# Editing a nanobody against a DUF3489 domain-containing protein

The target is a DUF3489 domain-containing protein from Phyllobacteriaceae: MPTTPDTAPKASRSVGATPTKADLMLKKLKSAKGATIEAMMEATGWQAHSVRGFLSGTVKKKFGLSLTSEAGKDGIRRYRIGNGVAAEG

The starting nanobody, numbered sequentially along its chain: EVQLVESGGGLVQAGGSLRLFCAASGFTVSNRPFAWLRQAPGKRREWVALILESGSTFYADSVKDRFTISRDNAKNTVSLQMNSLKPEDTAIYFCARPLGNGRYLWGQGTQVTVSS

Folding the sequences together gives this model.
Amino acid sequence: MPTTPDTAPKASRSVGATPTKADLMLKKLKSAKGATIEAMMEATGWQAHSVRGFLSGTVKKKFGLSLTSEAGKDGIRRYRIGNGVAAEG
Amino acid sequence: EVQLVESGGGLVQAGGSLRLFCAASGFTVSNRPFAWLRQAPGKRREWVALILESGSTFYADSVKDRFTISRDNAKNTVSLQMNSLKPEDTAIYFCARPLGNGRYLWGQGTQVTVSS
Repeated sequence: MPTTPDTAPKASRSVGATPTKADLMLKKLKSAKGATIEAMMEATGWQAHSVRGFLSGTVKKKFGLSLTSEAGKDGIRRYRIGNGVAAEG
Repeated sequence: EVQLVESGGGLVQAGGSLRLFCAASGFTVSNRPFAWLRQAPGKRREWVALILESGSTFYADSVKDRFTISRDNAKNTVSLQMNSLKPEDTAIYFCARPLGNGRYLWGQGTQVTVSS
């Protein structure tokens, strides 16, 4: 057995090619149109309460990002990361 | 003891490039999210770039494809490469570490001025 543990296949885990659920969520929230709760559930496989918990706990608290939501003229509520930060209010 | 210190700001002509650095002391930059933010005269501070623990990066639409955030664990720094600079990029740029409670640890900022 080779004894070079620094050659362990850590490089086999590809950052960016295997996005985390946080990556998927931020991508949707950053888009121009934002995301509905349903779209975020579909992208992550999470139930609605888990999506809402991520918005409040991870996006706003852990990352400190500003989160907005608005119902469009079509009546569909979409969430977006705004240009500001959560602590500025 | 725990600090972030930005550097690398200055005056640059439109179309030019500039690289900002953020040196962390009292903690390591690895395995943490970091952000660059900016505040233009008379405007609110806005986020510019975010790097996650995973290494994934996200950018404000106004700087996408022109700015690149990166992390250097060996130097314990976070940097922002800014290309194709425009006068509207003029601002004080801040490195920030989210603290997990909706607040940030801020650096003091470094001025970037882009002239036409």

All structures and binding outcomes here are computed predictions, not measurements.

## Trial 1: S54N

S54N, in CDR2, gives a much less settled complex and a poorer predicted binder than the start. The serine only grazes the target's V15, T20 and D23. With asparagine there is no reliable pose, so contacts cannot explain the loss.

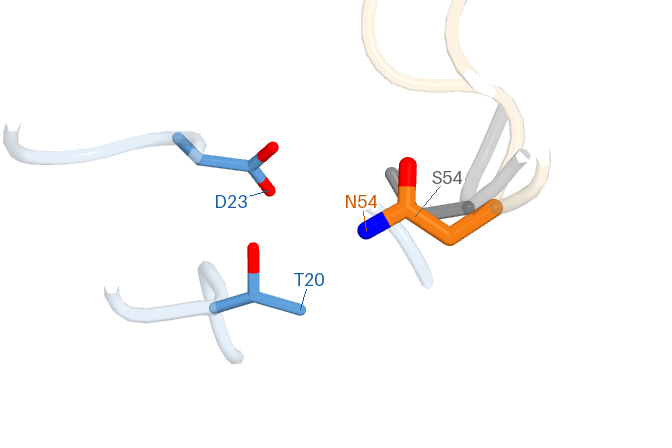
S54N laid onto the earlier pose near T20 and D23, with the old side chain gray, the new one orange and target residues blue. Dashes in these pictures mark polar contacts in a single prediction; the text follows the consensus of the predictions, so the two can differ.

## Trial 2: P33Y

P33Y, in CDR1, makes a far better predicted binder. Proline rests against the target's F63. Tyrosine keeps that packing and adds a hydrogen bond to the F63 backbone, which proline's side chain cannot offer. The binder's L50 also gains contact with target L65, though some packing elsewhere is lost. This becomes the running best.

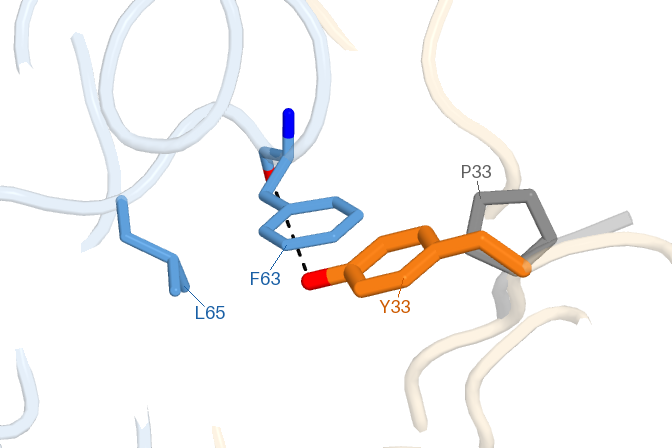
P33Y beside the target's F63 and L65.

## Trial 3: Y33W

Y33W is computed to be strongly unfavorable. Tryptophan lies against the target's F63 and L65, but the hydrogen bond to the F63 backbone disappears. A larger ring apparently cannot replace a well-placed hydroxyl, so Y33 stays.

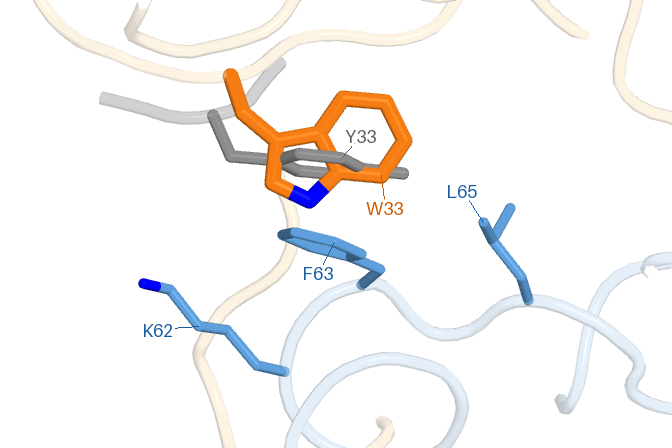
Y33W with the target's K62, F63 and L65.

## Trial 4: S54A, G100Y and Y104V

Combining S54A with the CDR3 edits G100Y and Y104V yields a far poorer predicted binder. In the running best, S54 hydrogen-bonds to the target's D23, G100 brushes K61, and Y104 bonds to the F63 backbone while touching G64 and V85. The variant loses the hydroxyls at 54 and 104, but it has no dependable pose and no single edit can be blamed.

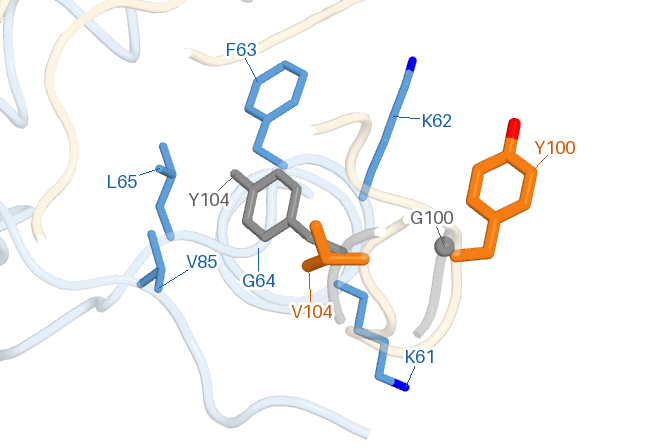
Y104V and G100Y laid onto the earlier pose, near target residues K61 to L65 and V85.

## Trial 5: N101R

N101R, in CDR3, is computed to be favorable. Asparagine barely reaches the target's K61, and arginine makes no consistent contact, so the benefit may be indirect. The binder's Y104 gains hydrogen bonds to the backbone of target K61 and K62, and its L52 meets target A22. Meanwhile G102 loses its bond to K61, and Y104 leaves V85. R101 joins the running best.

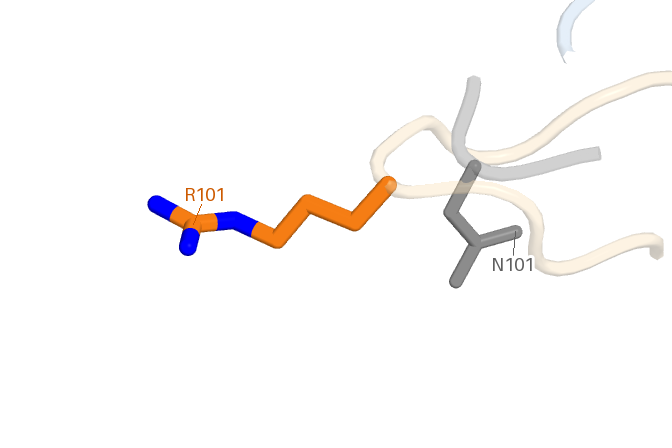
N101R, with the old binder laid onto the new pose and no target residue close enough to draw.

## Trial 6: S54Q

With S54Q, the design is a far poorer predicted binder. Serine's hydrogen bond to the target's D23 gives way to a faint touch on T20, and the pose shifts. The binder's Y33 loses its bond to F63, and L52 pulls away from A22 and D23. Glutamine is polar too, but probably too long for this spot.

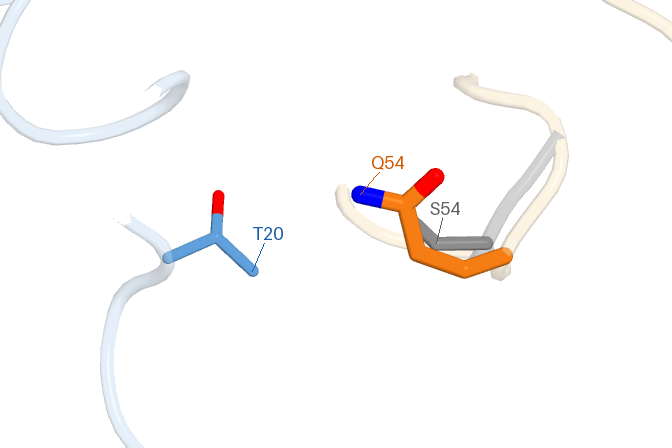
S54Q near the target's T20, with the old binder laid onto the new pose.

## Trial 7: Y33E, L50F and F58Y

Y33E, together with L50F and F58Y in CDR2, is computed to be highly unfavorable. Beforehand, Y33 holds the target's F63, L50 meets L65, and F58 lies against L26 and K27. No credible pose remains. Putting a charge in place of the ring at 33 is a plausible cause, but the edits cannot be separated.

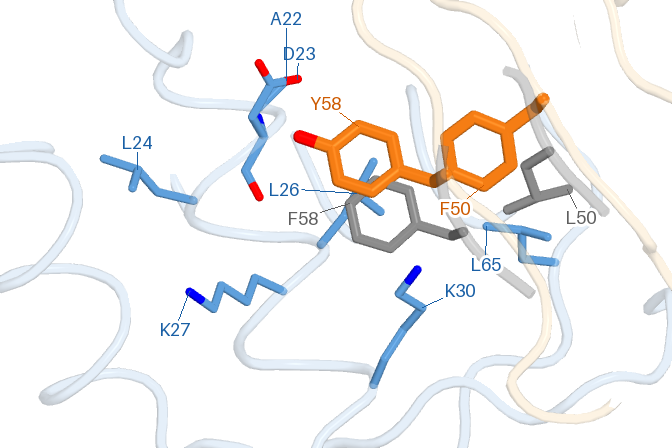
F58Y and L50F among target residues including L26, K27, K30 and L65.

## Trial 8: Y33W

Y33W, now tried with R101 present, again produces a far poorer predicted binder. Tyrosine packs against the target's F63 and bonds to its backbone, whereas tryptophan this time yields no trustworthy pose. The preference for tyrosine holds in both backgrounds.

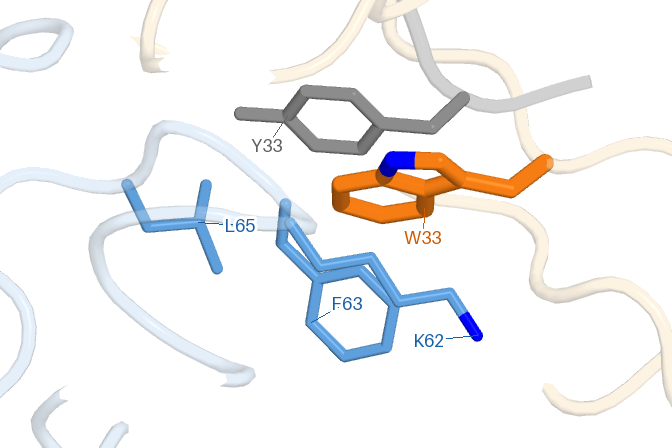
Y33W near the target's K62, F63 and L65.

## Trial 9: Y59D, G100D and Y104L

Y59D in CDR2, with G100D and Y104L in CDR3, gives a better predicted binder. Position 59 keeps its backbone hydrogen bond to the target's K30, and D100 grazes K61, where glycine had no steady contact.

The larger change is at 104. Tyrosine engaged the target's K61 to G64, while leucine packs against A87 and pairs backbone to backbone with E88 in the target's tail. The binder's G102 now makes backbone bonds with K61 and E88, and its W47 regains target I81. This new grip may explain the gain, though no edit is isolated here. All three enter the running best.

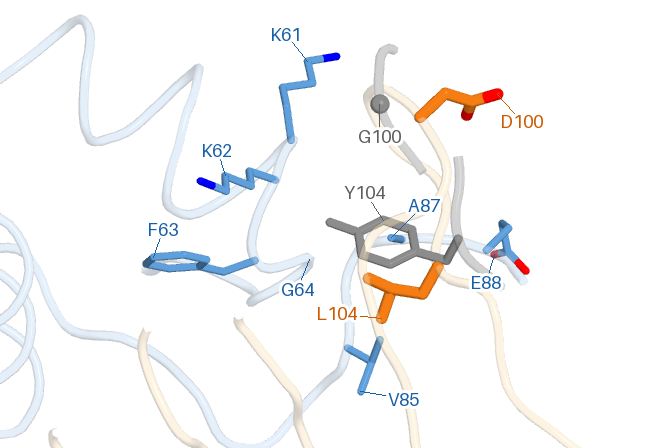
Y104L and G100D with target residues including K61, F63, A87 and E88.

## Trial 10: L104E

L104E is computed to be very unfavorable. Leucine's hold on the target's A87 and E88 is replaced by glancing contact with F63 and G64, and the binder's G102 loses its backbone bonds too. Glutamate is a poor partner for alanine's methyl group and may also be repelled by E88.

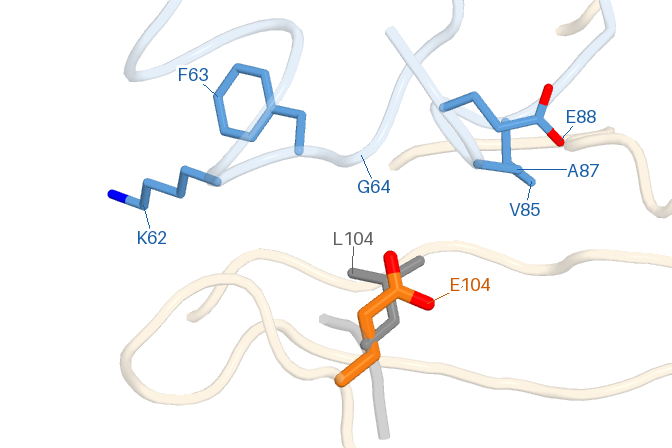
L104E with target residues including F63, G64, A87 and E88.

## Trial 11: L50V, F58Y and G102T

A far poorer predicted binder results from L50V, F58Y and G102T. The original residues contact the target's L65, its L26 and K27, and its K61 and E88, respectively. The variant has no reliable pose. Valine's shorter reach, tyrosine's added hydroxyl or the loss of glycine's flexibility could each contribute.

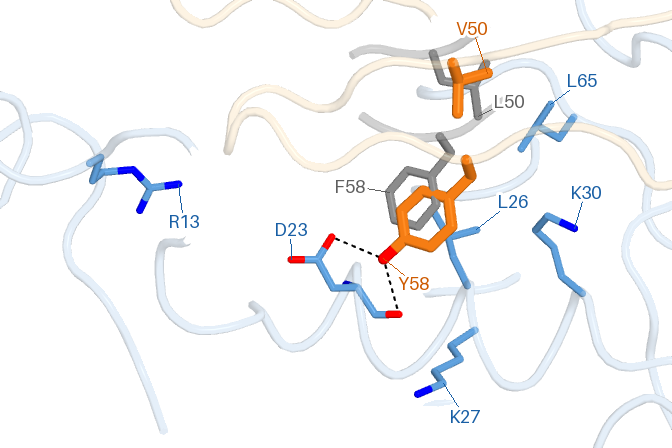
F58Y and L50V near target residues including L26, K27 and L65.

## Trial 12: L50F, D59N and R101M

The set L50F, D59N and R101M is computed to be strongly unfavorable. F50 keeps the target's L65 and adds I81, while N59 retains the backbone bond to K30. However, R101 packs against target K61 in the running best, and methionine hardly reaches it. The binder's G102 and L104 also lose their bonds to E88. Whichever edit is responsible, the extra packing seems not to compensate.

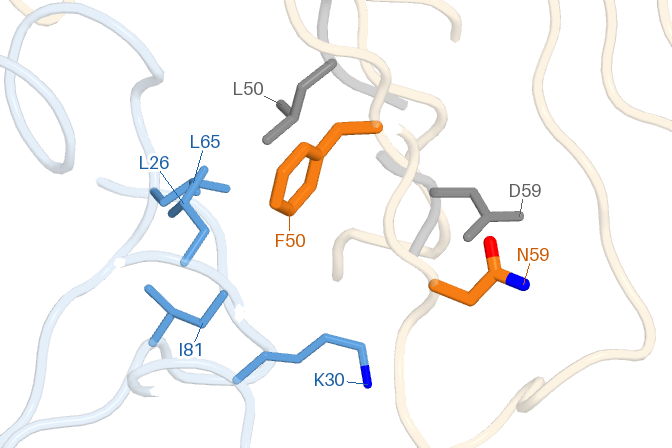
L50F and D59N with the target's L26, K30, L65 and I81.

## Trial 13: S54V, T57P and G102F

S54V and T57P in CDR2, plus G102F, make a much poorer predicted binder. V54 touches the target's T20 instead of bonding to D23, and F102 leans on K61 instead of forming backbone bonds with K61 and E88. Position 57 has no steady contact either way. Trading hydrogen bonds for nonpolar contact may be the cost, though proline could also strain the loop.

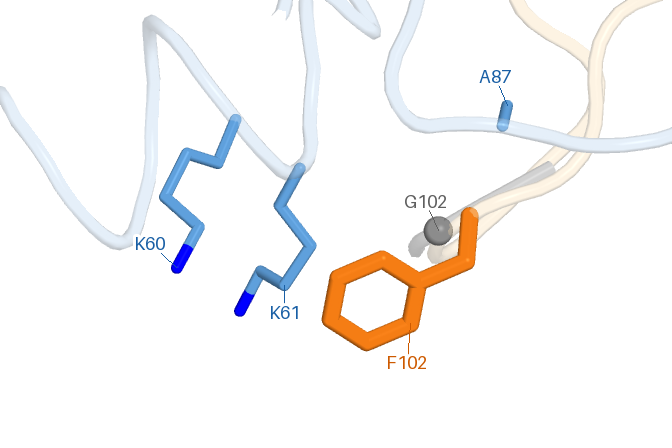
G102F beside the target's K60, K61 and A87.

## Trial 14: D59Y

Reverting with D59Y leaves predicted binding about the same. Either residue bonds to the target's K30 through its backbone, which probably explains the tolerance. It also suggests that the gain in trial 9 came from the CDR3 edits. The running best keeps D59.

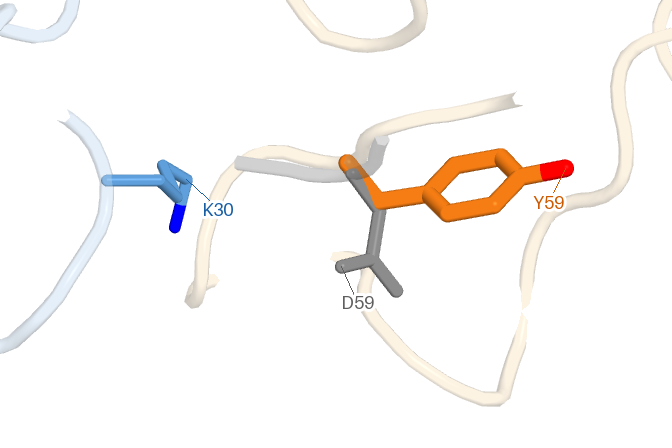
D59Y next to the target's K30.

## Trial 15: E53P

E53P, in CDR2, is computed to be sharply unfavorable. Glutamate forms a salt bridge with the target's K62, while proline makes no lasting contact. Nothing else at the interface is gained or lost, which points to the missing charge pair, although proline also restricts the backbone.

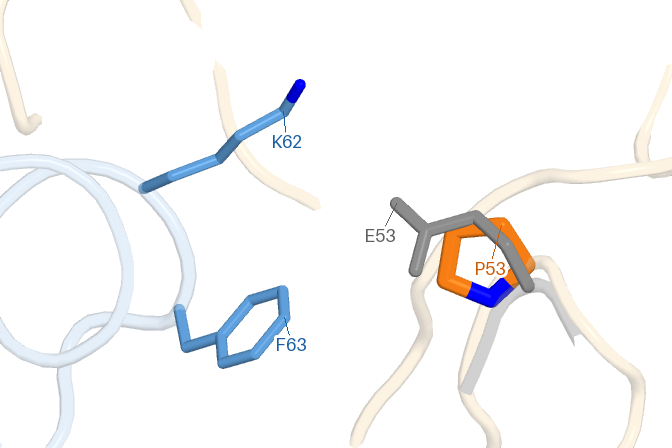
E53P near the target's K62 and F63.

## Trial 16: S56A

S56A, also in CDR2, makes little difference to predicted binding. Serine hydrogen-bonds to the target's D23, and alanine only skims it. The bond appears dispensable, perhaps because the binder's S54 still engages D23. The running best is unchanged.

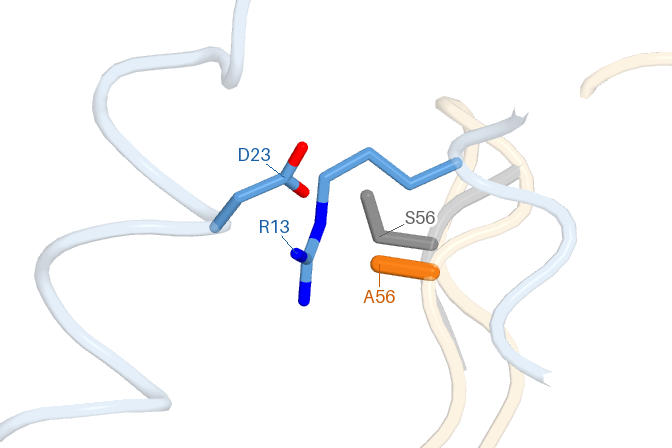
S56A with the target's R13 and D23.

## Trial 17: D59N, R101Y and L104N

D59N, R101Y and L104N together give a far poorer predicted binder. N59 preserves the backbone bond to the target's K30, but Y101 loses K61 and N104 loses A87 and E88. The binder's G102 gives up its backbone bonds, and its W106 leaves target G89. CDR3's release seems the likely cause, though the edits at 101 and 104 cannot be told apart.

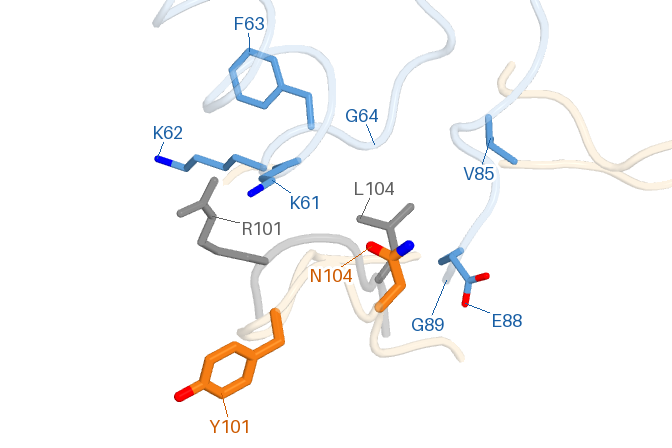
L104N and R101Y with target residues including K61, F63, E88 and G89.

## The resulting design

The overall best comes from trial 9 and carries P33Y, Y59D, G100D, N101R and Y104L. It is a far better predicted binder than the start, with a confidently modelled interface.

Its sequence: EVQLVESGGGLVQAGGSLRLFCAASGFTVSNRYFAWLRQAPGKRREWVALILESGSTFDADSVKDRFTISRDNAKNTVSLQMNSLKPEDTAIYFCARPLDRGRLLWGQGTQVTVSS

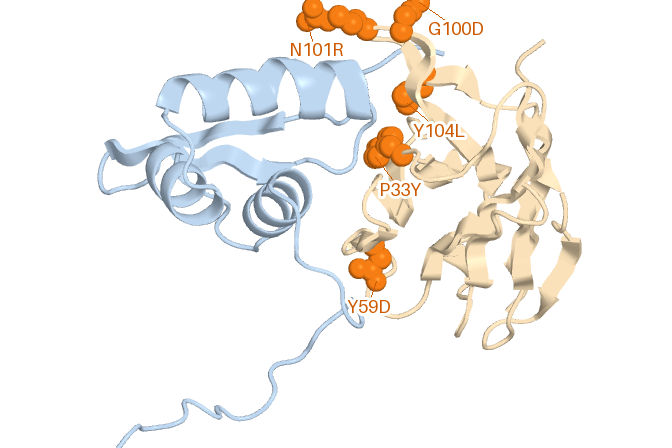
The whole final complex, with the target pale blue, the binder pale orange and side chains that differ from the start as orange spheres.

## What this target wants from a binder

The predictions favor tyrosine at binder position 33, with a ring to pack against the target's F63 and a hydroxyl to reach its backbone. In CDR2 they favor an acidic residue at 53, facing target K62, and a small serine at 54, beside D23. Positions 56 and 59 tolerate the swaps tested alone.

In CDR3, the favored arrangement has arginine at 101, glycine at 102 and nonpolar leucine at 104, linking the target's K61 to A87 and E88. The evidence for glycine comes only from combined edits.

The binder's W47, L50, L52 and F58 supply hydrophobic packing around the target's L26, F63, L65 and I81, and its D61 pairs with target K30. None of these was changed alone, so their importance is inferred from contacts.

The predictions disfavor tryptophan at 33, proline at 53, larger side chains at 54 and glutamate at 104. They also argue against adding bulk at the expense of hydrogen bonds to the target's backbone.